The target is the small ribosomal subunit protein uS10. Its binding site combines a helix, a strand near the C-terminus, the loop between them and a few residues near the N-terminus. The binder is a nanobody, numbered sequentially along its chain. All effects on binding are estimated from computed structures, and none has been tested in the laboratory.

Target sequence: MGKQKIRIKLKGFDHKVLDQSAQQIVEALERTGAVISGPVPLPTQIKKYSVIRASFIDKDSQEQFEVRTHKRLIDIVETTSKTIDSLTSLNMPAGVSIDIKL

Starting nanobody: QVQLVESGGGLVQAGGSLRLSCAASGRTDSILLMAWFRRAPGKEREFVAAIFWEGDPTYYTDSVKGRFTISRDHAKNTVSLQMNSLRPEDTAVYYCAALLEKVSPGGALISWGQGTRVTVSA

In silico complex, binder last:
């Protein structure tokens, strides 16, 4: 039976929380005998916003804000039944989202 | 949000069979895999079996290999656990679980059912 490869993408606004979460996930999965690749940073997503100041409408007086989404990629190259069990114990802290694909 | 409802539990003699079923509803498009866990009285919950919602791999804990079979039915959004050659040590509350593909910050990666009791008498 072939091994199922699993791709885990983590996203967050705080890169320190994101890196801590990524490290915890890798350590938990490696304890199950899974073969893990990563965590690898992916390009940061940047969204920019413009807000017009109330005193005058002028594009030179607009304030600009950035929201940065940091991303990390973890691949499970070889999956075991203990790996599936370990995934059920994962908890995501506030500020971190997870996307898991096959 | 995924809602899970188990059924099929009951009392059976050793050597007998039961088929558990778990119906999923809600955001079922977010399910990565479905699994069965069990908790015997006074013990911690343990993994029993899992099947990916898409794809073929199945996983079993060693104590049930060859006796239990997990399967899924996409049309009914159900997962089943066929339990054969049952033993008294299989006595437990069996829980269906769904591991989700995407989880928002602070959310749970796994959704649990309420459980269905299986009792195997000697």
């Amino acid at each position: 039976m072939g091994k199922q490869k699993i791709r885990i993408k983590l996203k967050g606004f705080d890169h320190k929380v994101l890196d801590q979460s990524a490290q915890q996930i890798v350590e938990a999965l490696e304890r199950t005998g899974a073969v893990i690749s990563g965590p690898v940073p992916l390009p940061t997503q940047i969204k920019k916003y413009s807000v017009i100041r109330a005193s005058f409408i002028d594009k030179d007086s607009q304030e600009q804000f950035e929201v940065r989404t940091h991303k990390r990629l973890i691949d499970i190259v070889e999956t075991t039944s203990k790996t599936i069990d370990s995934l059920t114990s994962l908890n995501m802290p506030a500020g971190v989202s997870i996307d898991i694909k096959l | 949000q995924v809602q899970l409802v188990e059924s099929g539990g009951g009392l059976v003699q050793a050597g007998g069979s039961l088929r558990l079923s778990c119906a999923a509803s809600g955001r079922t498009d977010s399910i990565l895999l479905m699994a069965w866990f069990r908790r015997a009285p006074g013990k911690e919950r343990e993994f029993v079996a899992a099947i990916f919602w898409e794809g073929d791999p199945t996983y079993y804990t060693d104590s049930v290999k060859g006796r239990f079979t997990i399967s899924r039915d996409h049309a009914k959004n159900t997962v089943s656990l066929q339990m054969n050659s049952l033993r008294p040590e299989d006595t437990a509350v069996y829980y269906c679980a769904a591991l989700l593909e995407k989880v928002s910050p602070g959310g749970a990666l796994i959704s649990w059912g309420q459980g269905t009791r299986v009792t195997v008498s000697a």

In the starting model, CDR2 and the framework lie against the target helix around I84, while CDR3 pairs its backbone with target I98 and I100. Each candidate is made from the baseline, the best design so far, and compared with it.

How does A50->F + E101->W fare? It comes out far behind in the prediction. Binder A50 only grazes target I84, while E101 makes a backbone hydrogen bond to target I100 and a salt bridge to target K101. Tryptophan cannot form that bridge, but without a reliable model of the complex, neither edit can be singled out.

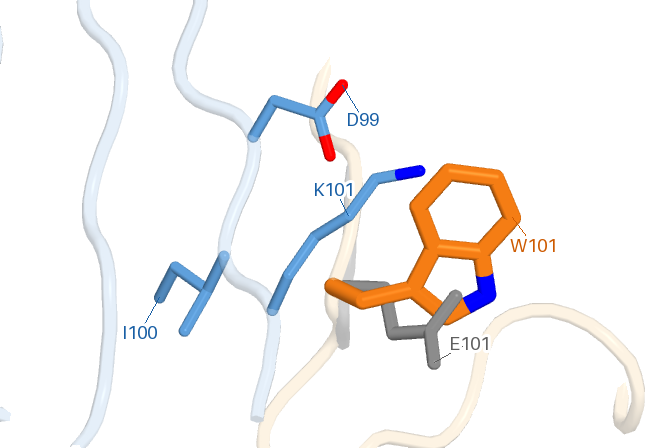
E101->W beside target D99, I100 and K101, with the old side chain gray, the new one orange and the target blue. The close-ups each come from a single predicted structure, whose polar contacts are dashed; the text follows the consensus of the predictions, so the two can differ.

What does L99->V + L109->M do? The pair is expected to hurt. These CDR3 leucines rest on hydrophobic target residues, L99 on L87 and L109 on L90 and I100. Shorter valine or more flexible methionine may fit less snugly, though the new contacts are uncertain.

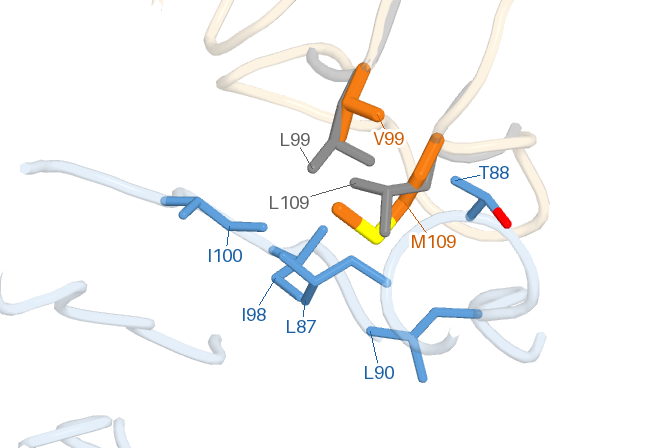
L99->V + L109->M near target L87, L90 and I100.

What about P105->F + G107->W? This candidate is expected to hurt greatly and cannot be placed reliably. Binder P105 lies on target G95, V96 and S97, and G107 brushes target M92. Replacing glycine with tryptophan could crowd CDR3 or restrict its backbone.

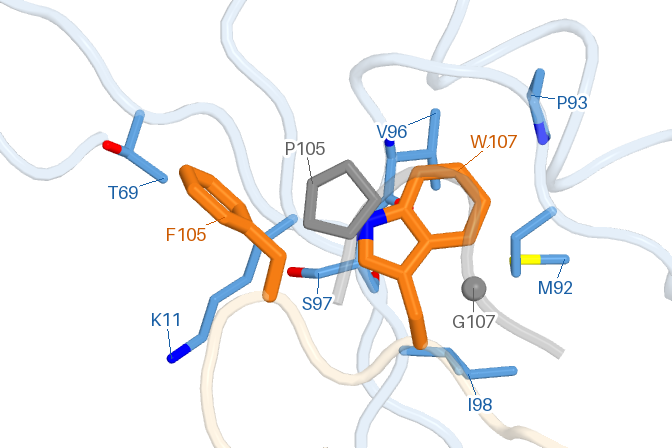
P105->F + G107->W laid onto the baseline pose, near target M92, V96 and S97.

Does P105->I + L109->W change the outlook? The prediction is about level. Binder I105 keeps proline's partners and adds target F13. W109 gives up target L90, touches target M92, I98 and I100, and hydrogen-bonds to the backbone of target L87. Elsewhere, binder F47 gains target I84 while V103 loses target I98. The changes may offset one another, and the baseline stays.

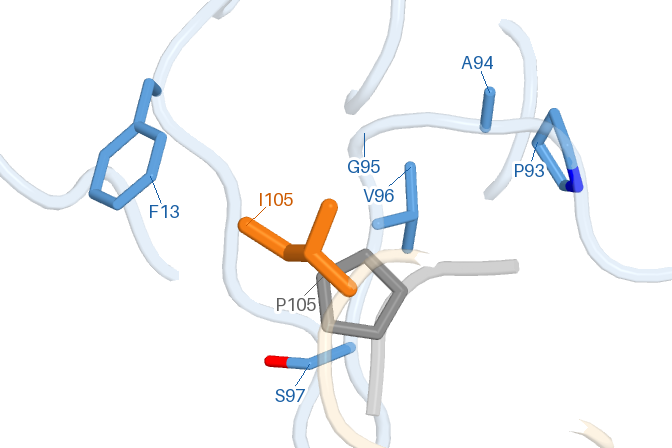
P105->I beside target F13, G95, V96 and S97.

What follows from T58->M? No real change is predicted, and the edit is left out. Neither side chain at this CDR2 position holds a steady contact with the target, which probably explains the tie.

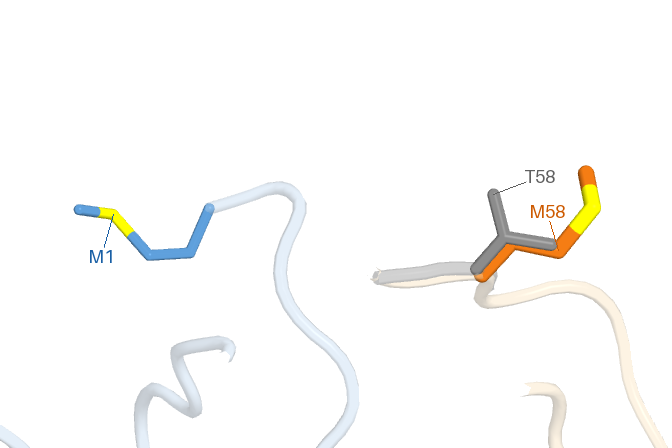
T58->M with target M1.

How does L32->F + L33->V compare? It falls behind in the prediction. In CDR1, L32 sits against target I100 and L102, and L33 against target I84. Valine may fall short of the helix, but no dependable structure shows which edit is responsible.

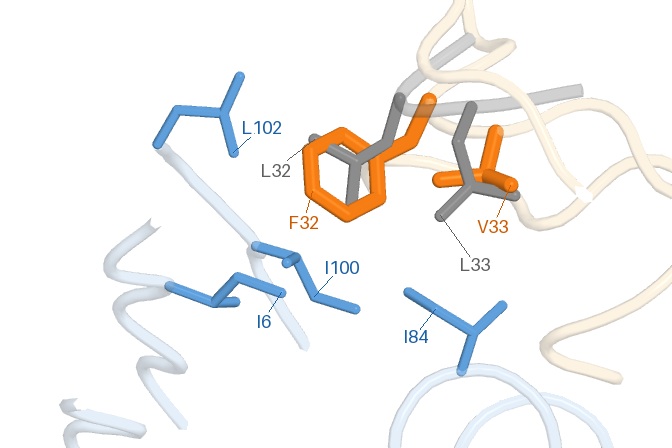
L32->F + L33->V near target I6, I84, I100 and L102.

What happens with L32->N + L100->W + E101->H? Together they are expected to hurt badly, leaving the binding geometry unresolved. Asparagine brings a polar group to a hydrophobic contact, tryptophan adds bulk where binder L100 skims target I100, and histidine removes the charge paired with target K101. Their separate effects are unknown.

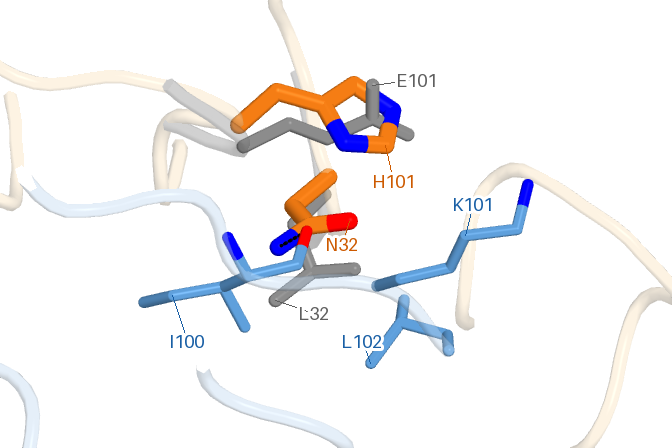
L32->N + E101->H beside target I100, K101 and L102.

Where does T58->Q + Y59->T land? Behind the baseline in the prediction, with no trustworthy placement. Binder T58 has no lasting partner, whereas the Y59 ring covers target T80, S81 and I84. Losing that ring is the likelier cause, although it is not tested alone.

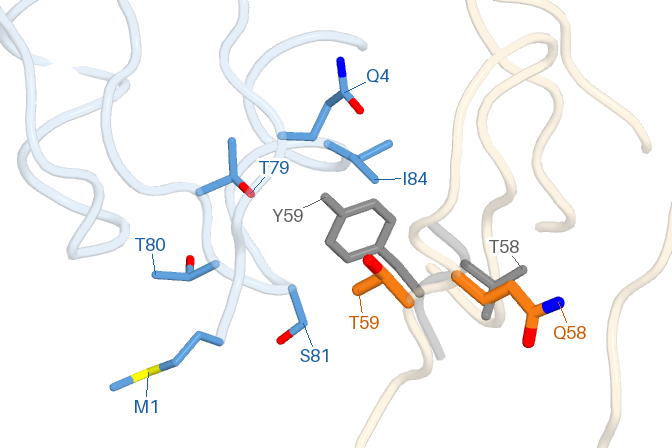
T58->Q + Y59->T near target T79, T80, S81 and I84.

What does L99->F do alone? It is expected to hurt. Leucine here meets target L87, and phenylalanine's contacts cannot be established. Since both are hydrophobic, the result suggests that size and shape matter against this part of the helix.

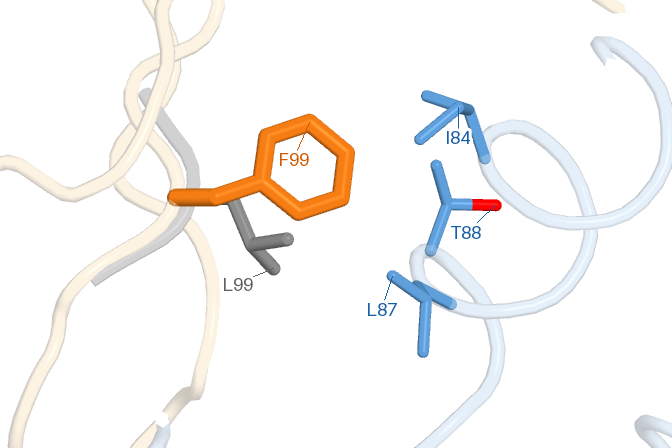
L99->F beside target I84, L87 and T88.

How about Y59->H + G106->L? The prediction puts it far behind, without a clear binding mode. Histidine offers target T80, S81 and I84 a smaller, more polar ring. Binder G106 lightly touches the target loop around P93 and A94, where leucine may lack room.

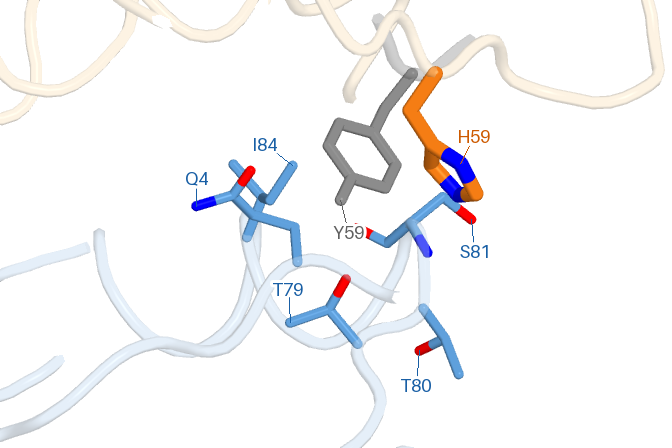
Y59->H near target T79, T80, S81 and I84.

And L99->N? This edit is expected to hurt severely. Asparagine is close to leucine in size, but its amide is probably costly to bury against target L87. No reliable model confirms that, though leucine outperforms both single replacements.

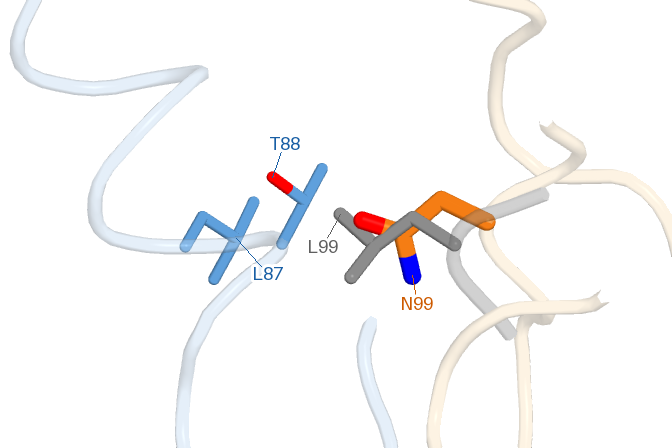
L99->N beside target L87 and T88.

What comes of P57->S + E101->A? It comes out ahead in the prediction and becomes the baseline. Binder P57 hardly reaches target Q4, whereas serine hydrogen-bonds to it. A101 loses the salt bridge to target K101 but keeps the backbone bond to target I100. The bridge therefore seems dispensable, though either edit could supply the gain.

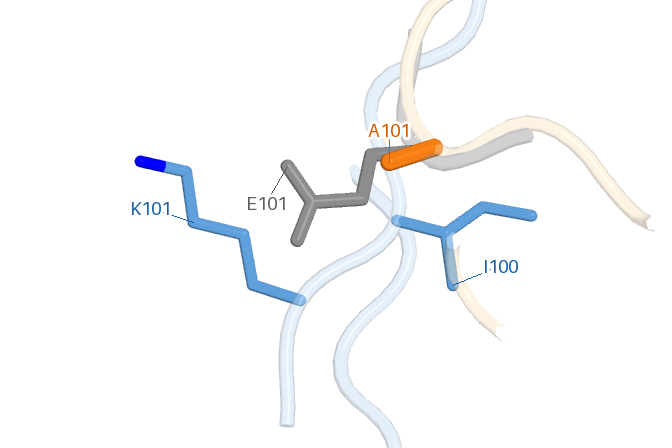
E101->A beside target I100 and K101.

How does L32->K + F52->W + A101->R perform? It trails far behind in the prediction, and its contacts are unclear. Lysine brings charge toward hydrophobic target I100 and L102. Tryptophan enlarges a ring already fitted among target Q4, I6, I84 and L102, and arginine may repel target K101.

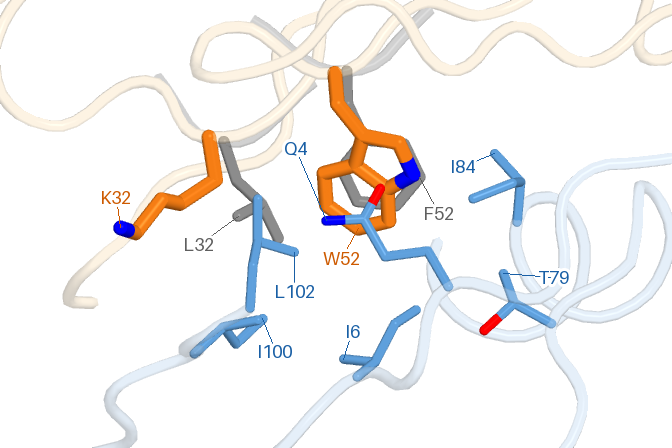
L32->K + F52->W near target Q4, I6, I84 and L102.

What is the effect of A50->I + S57->L? The pair is expected to hurt substantially, and no convincing complex emerges. Leucine cannot make serine's side-chain hydrogen bonds near target Q4, and isoleucine may crowd target I84. Both candidates that enlarge binder A50 do poorly, but each carries a second edit.

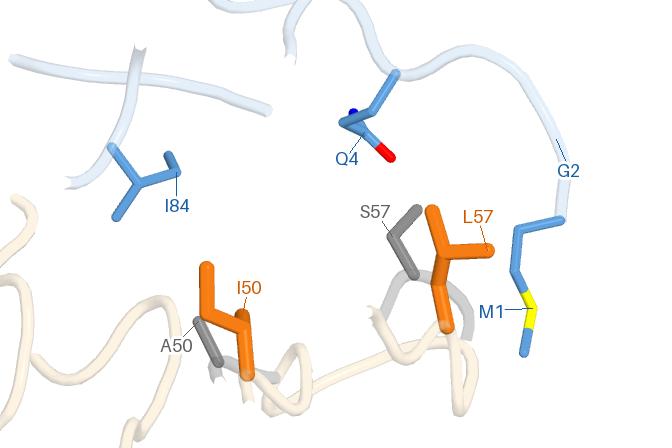
A50->I + S57->L near target G2, Q4 and I84.

Where does L32->F + L100->A stand? Ahead in the prediction, so both edits carry forward. Binder F32 retains target I100 and L102 and adds I6 and K101, plausibly because its ring spans more of this patch. A100, like the leucine before it, scarcely meets target I100. The gain survives the loss of binder Y59's hydrogen bond to target T79 and V103's packing against target I98. This casts suspicion on L33->V in the earlier pairing, though the backgrounds differ.

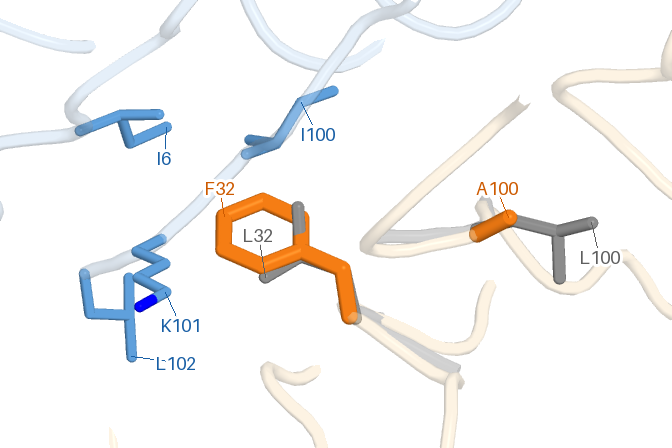
L32->F + L100->A beside target I6, I100, K101 and L102.

What about F52->Y + P105->Y + L109->M? It comes out far behind in the prediction. The edits add a hydroxyl to binder F52's largely hydrophobic surroundings, put a larger ring by target G95 to S97, and replace the leucine on target L90. With no secure structure, the cause stays open.

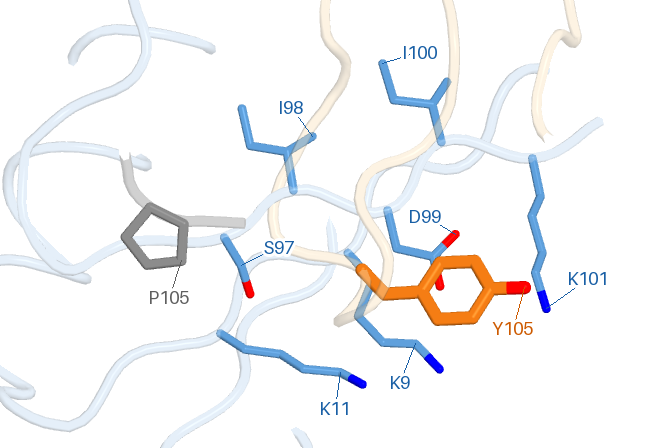
P105->Y laid onto the baseline pose, near target K11, S97 and D99.

How does I110->T fare? It is expected to help and joins the baseline. Isoleucine simply leans on target T88, while threonine hydrogen-bonds to that residue's backbone. A small branched side chain with a hydroxyl appears to suit this end of the helix.

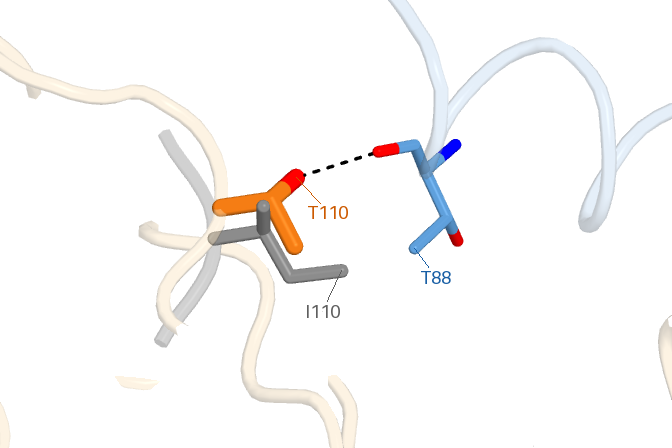
I110->T beside target T88.

Does S104->D shift anything? The prediction is essentially unchanged, so serine stays. It has only glancing contact with target M92, V96 and S97, and aspartate likewise just brushes the latter two, finding no partner for its charge.

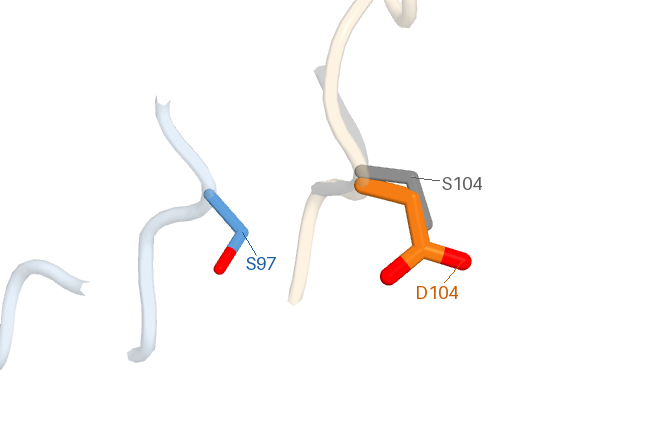
S104->D beside target S97.

What results from G55->A + S57->P + P105->Y? The combination comes out ahead in the prediction, and all three edits are kept. Binder A55 only grazes target Q4 and L102. S57 by now makes little contact with target Q4, as does proline. Y105 lies against target F13, G95 and S97, and its backbone hydrogen-bonds to target G95, V96 and S97. Binder G106 gains a backbone bond to target V96, Y59 regains its bond to target T79, and V103 trades target M92 for I98. These contacts point toward Y105, but it is never isolated, and its earlier combination fared poorly.

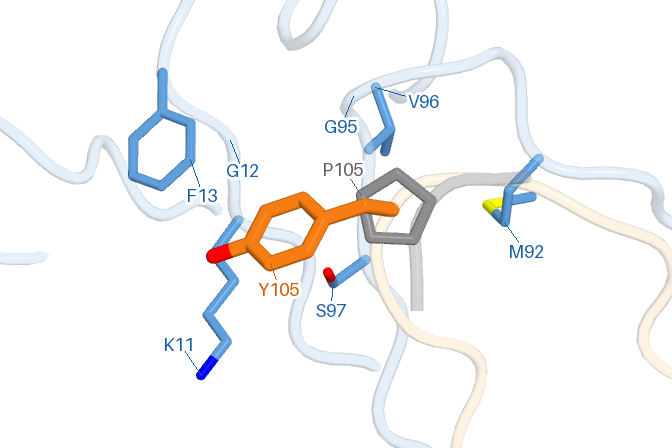
P105->Y beside target F13, G95, V96 and S97.

That candidate is the best overall, far ahead of the start in the prediction. It carries L32->F + G55->A + L100->A + E101->A + P105->Y + I110->T.

Final nanobody: QVQLVESGGGLVQAGGSLRLSCAASGRTDSIFLMAWFRRAPGKEREFVAAIFWEADPTYYTDSVKGRFTISRDHAKNTVSLQMNSLRPEDTAVYYCAALAAKVSYGGALTSWGQGTRVTVSA

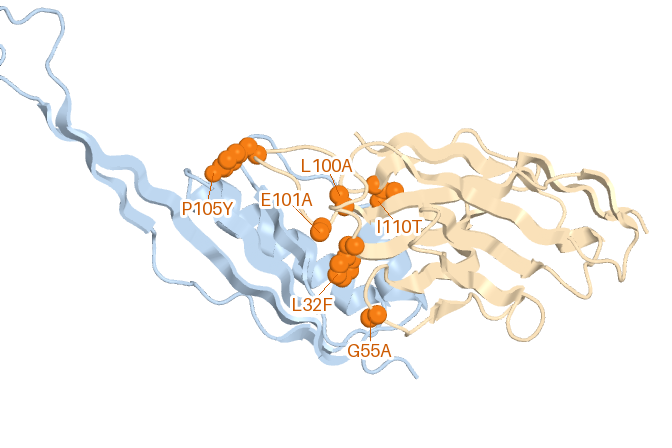
The final complex, with the target pale blue, the binder pale orange and side chains that differ from the start as orange spheres.

Against this target, the predictions favor a CDR3 that follows the strand and loop through backbone hydrogen bonds, here from binder A101, V103 and Y105 through L109. Alanine suffices at binder positions 100 and 101, while K102 pairs with target D99. The best model also has tyrosine at 105 reaching target F13, and threonine at 110 bonding to target T88.

Around that loop, the predictions favor closely fitted hydrophobic side chains. Binder F32 and F52 cover target I6 and L102, while binder L33, F37, F47, Y59 and L99 line the helix. The clearest thing to avoid is a polar or aromatic replacement for L99. On the weaker evidence of combined edits, the predictions also disfavor polar or charged residues at binder position 32, smaller residues at 59, replacement of F52, and added bulk at A50, G106 or G107.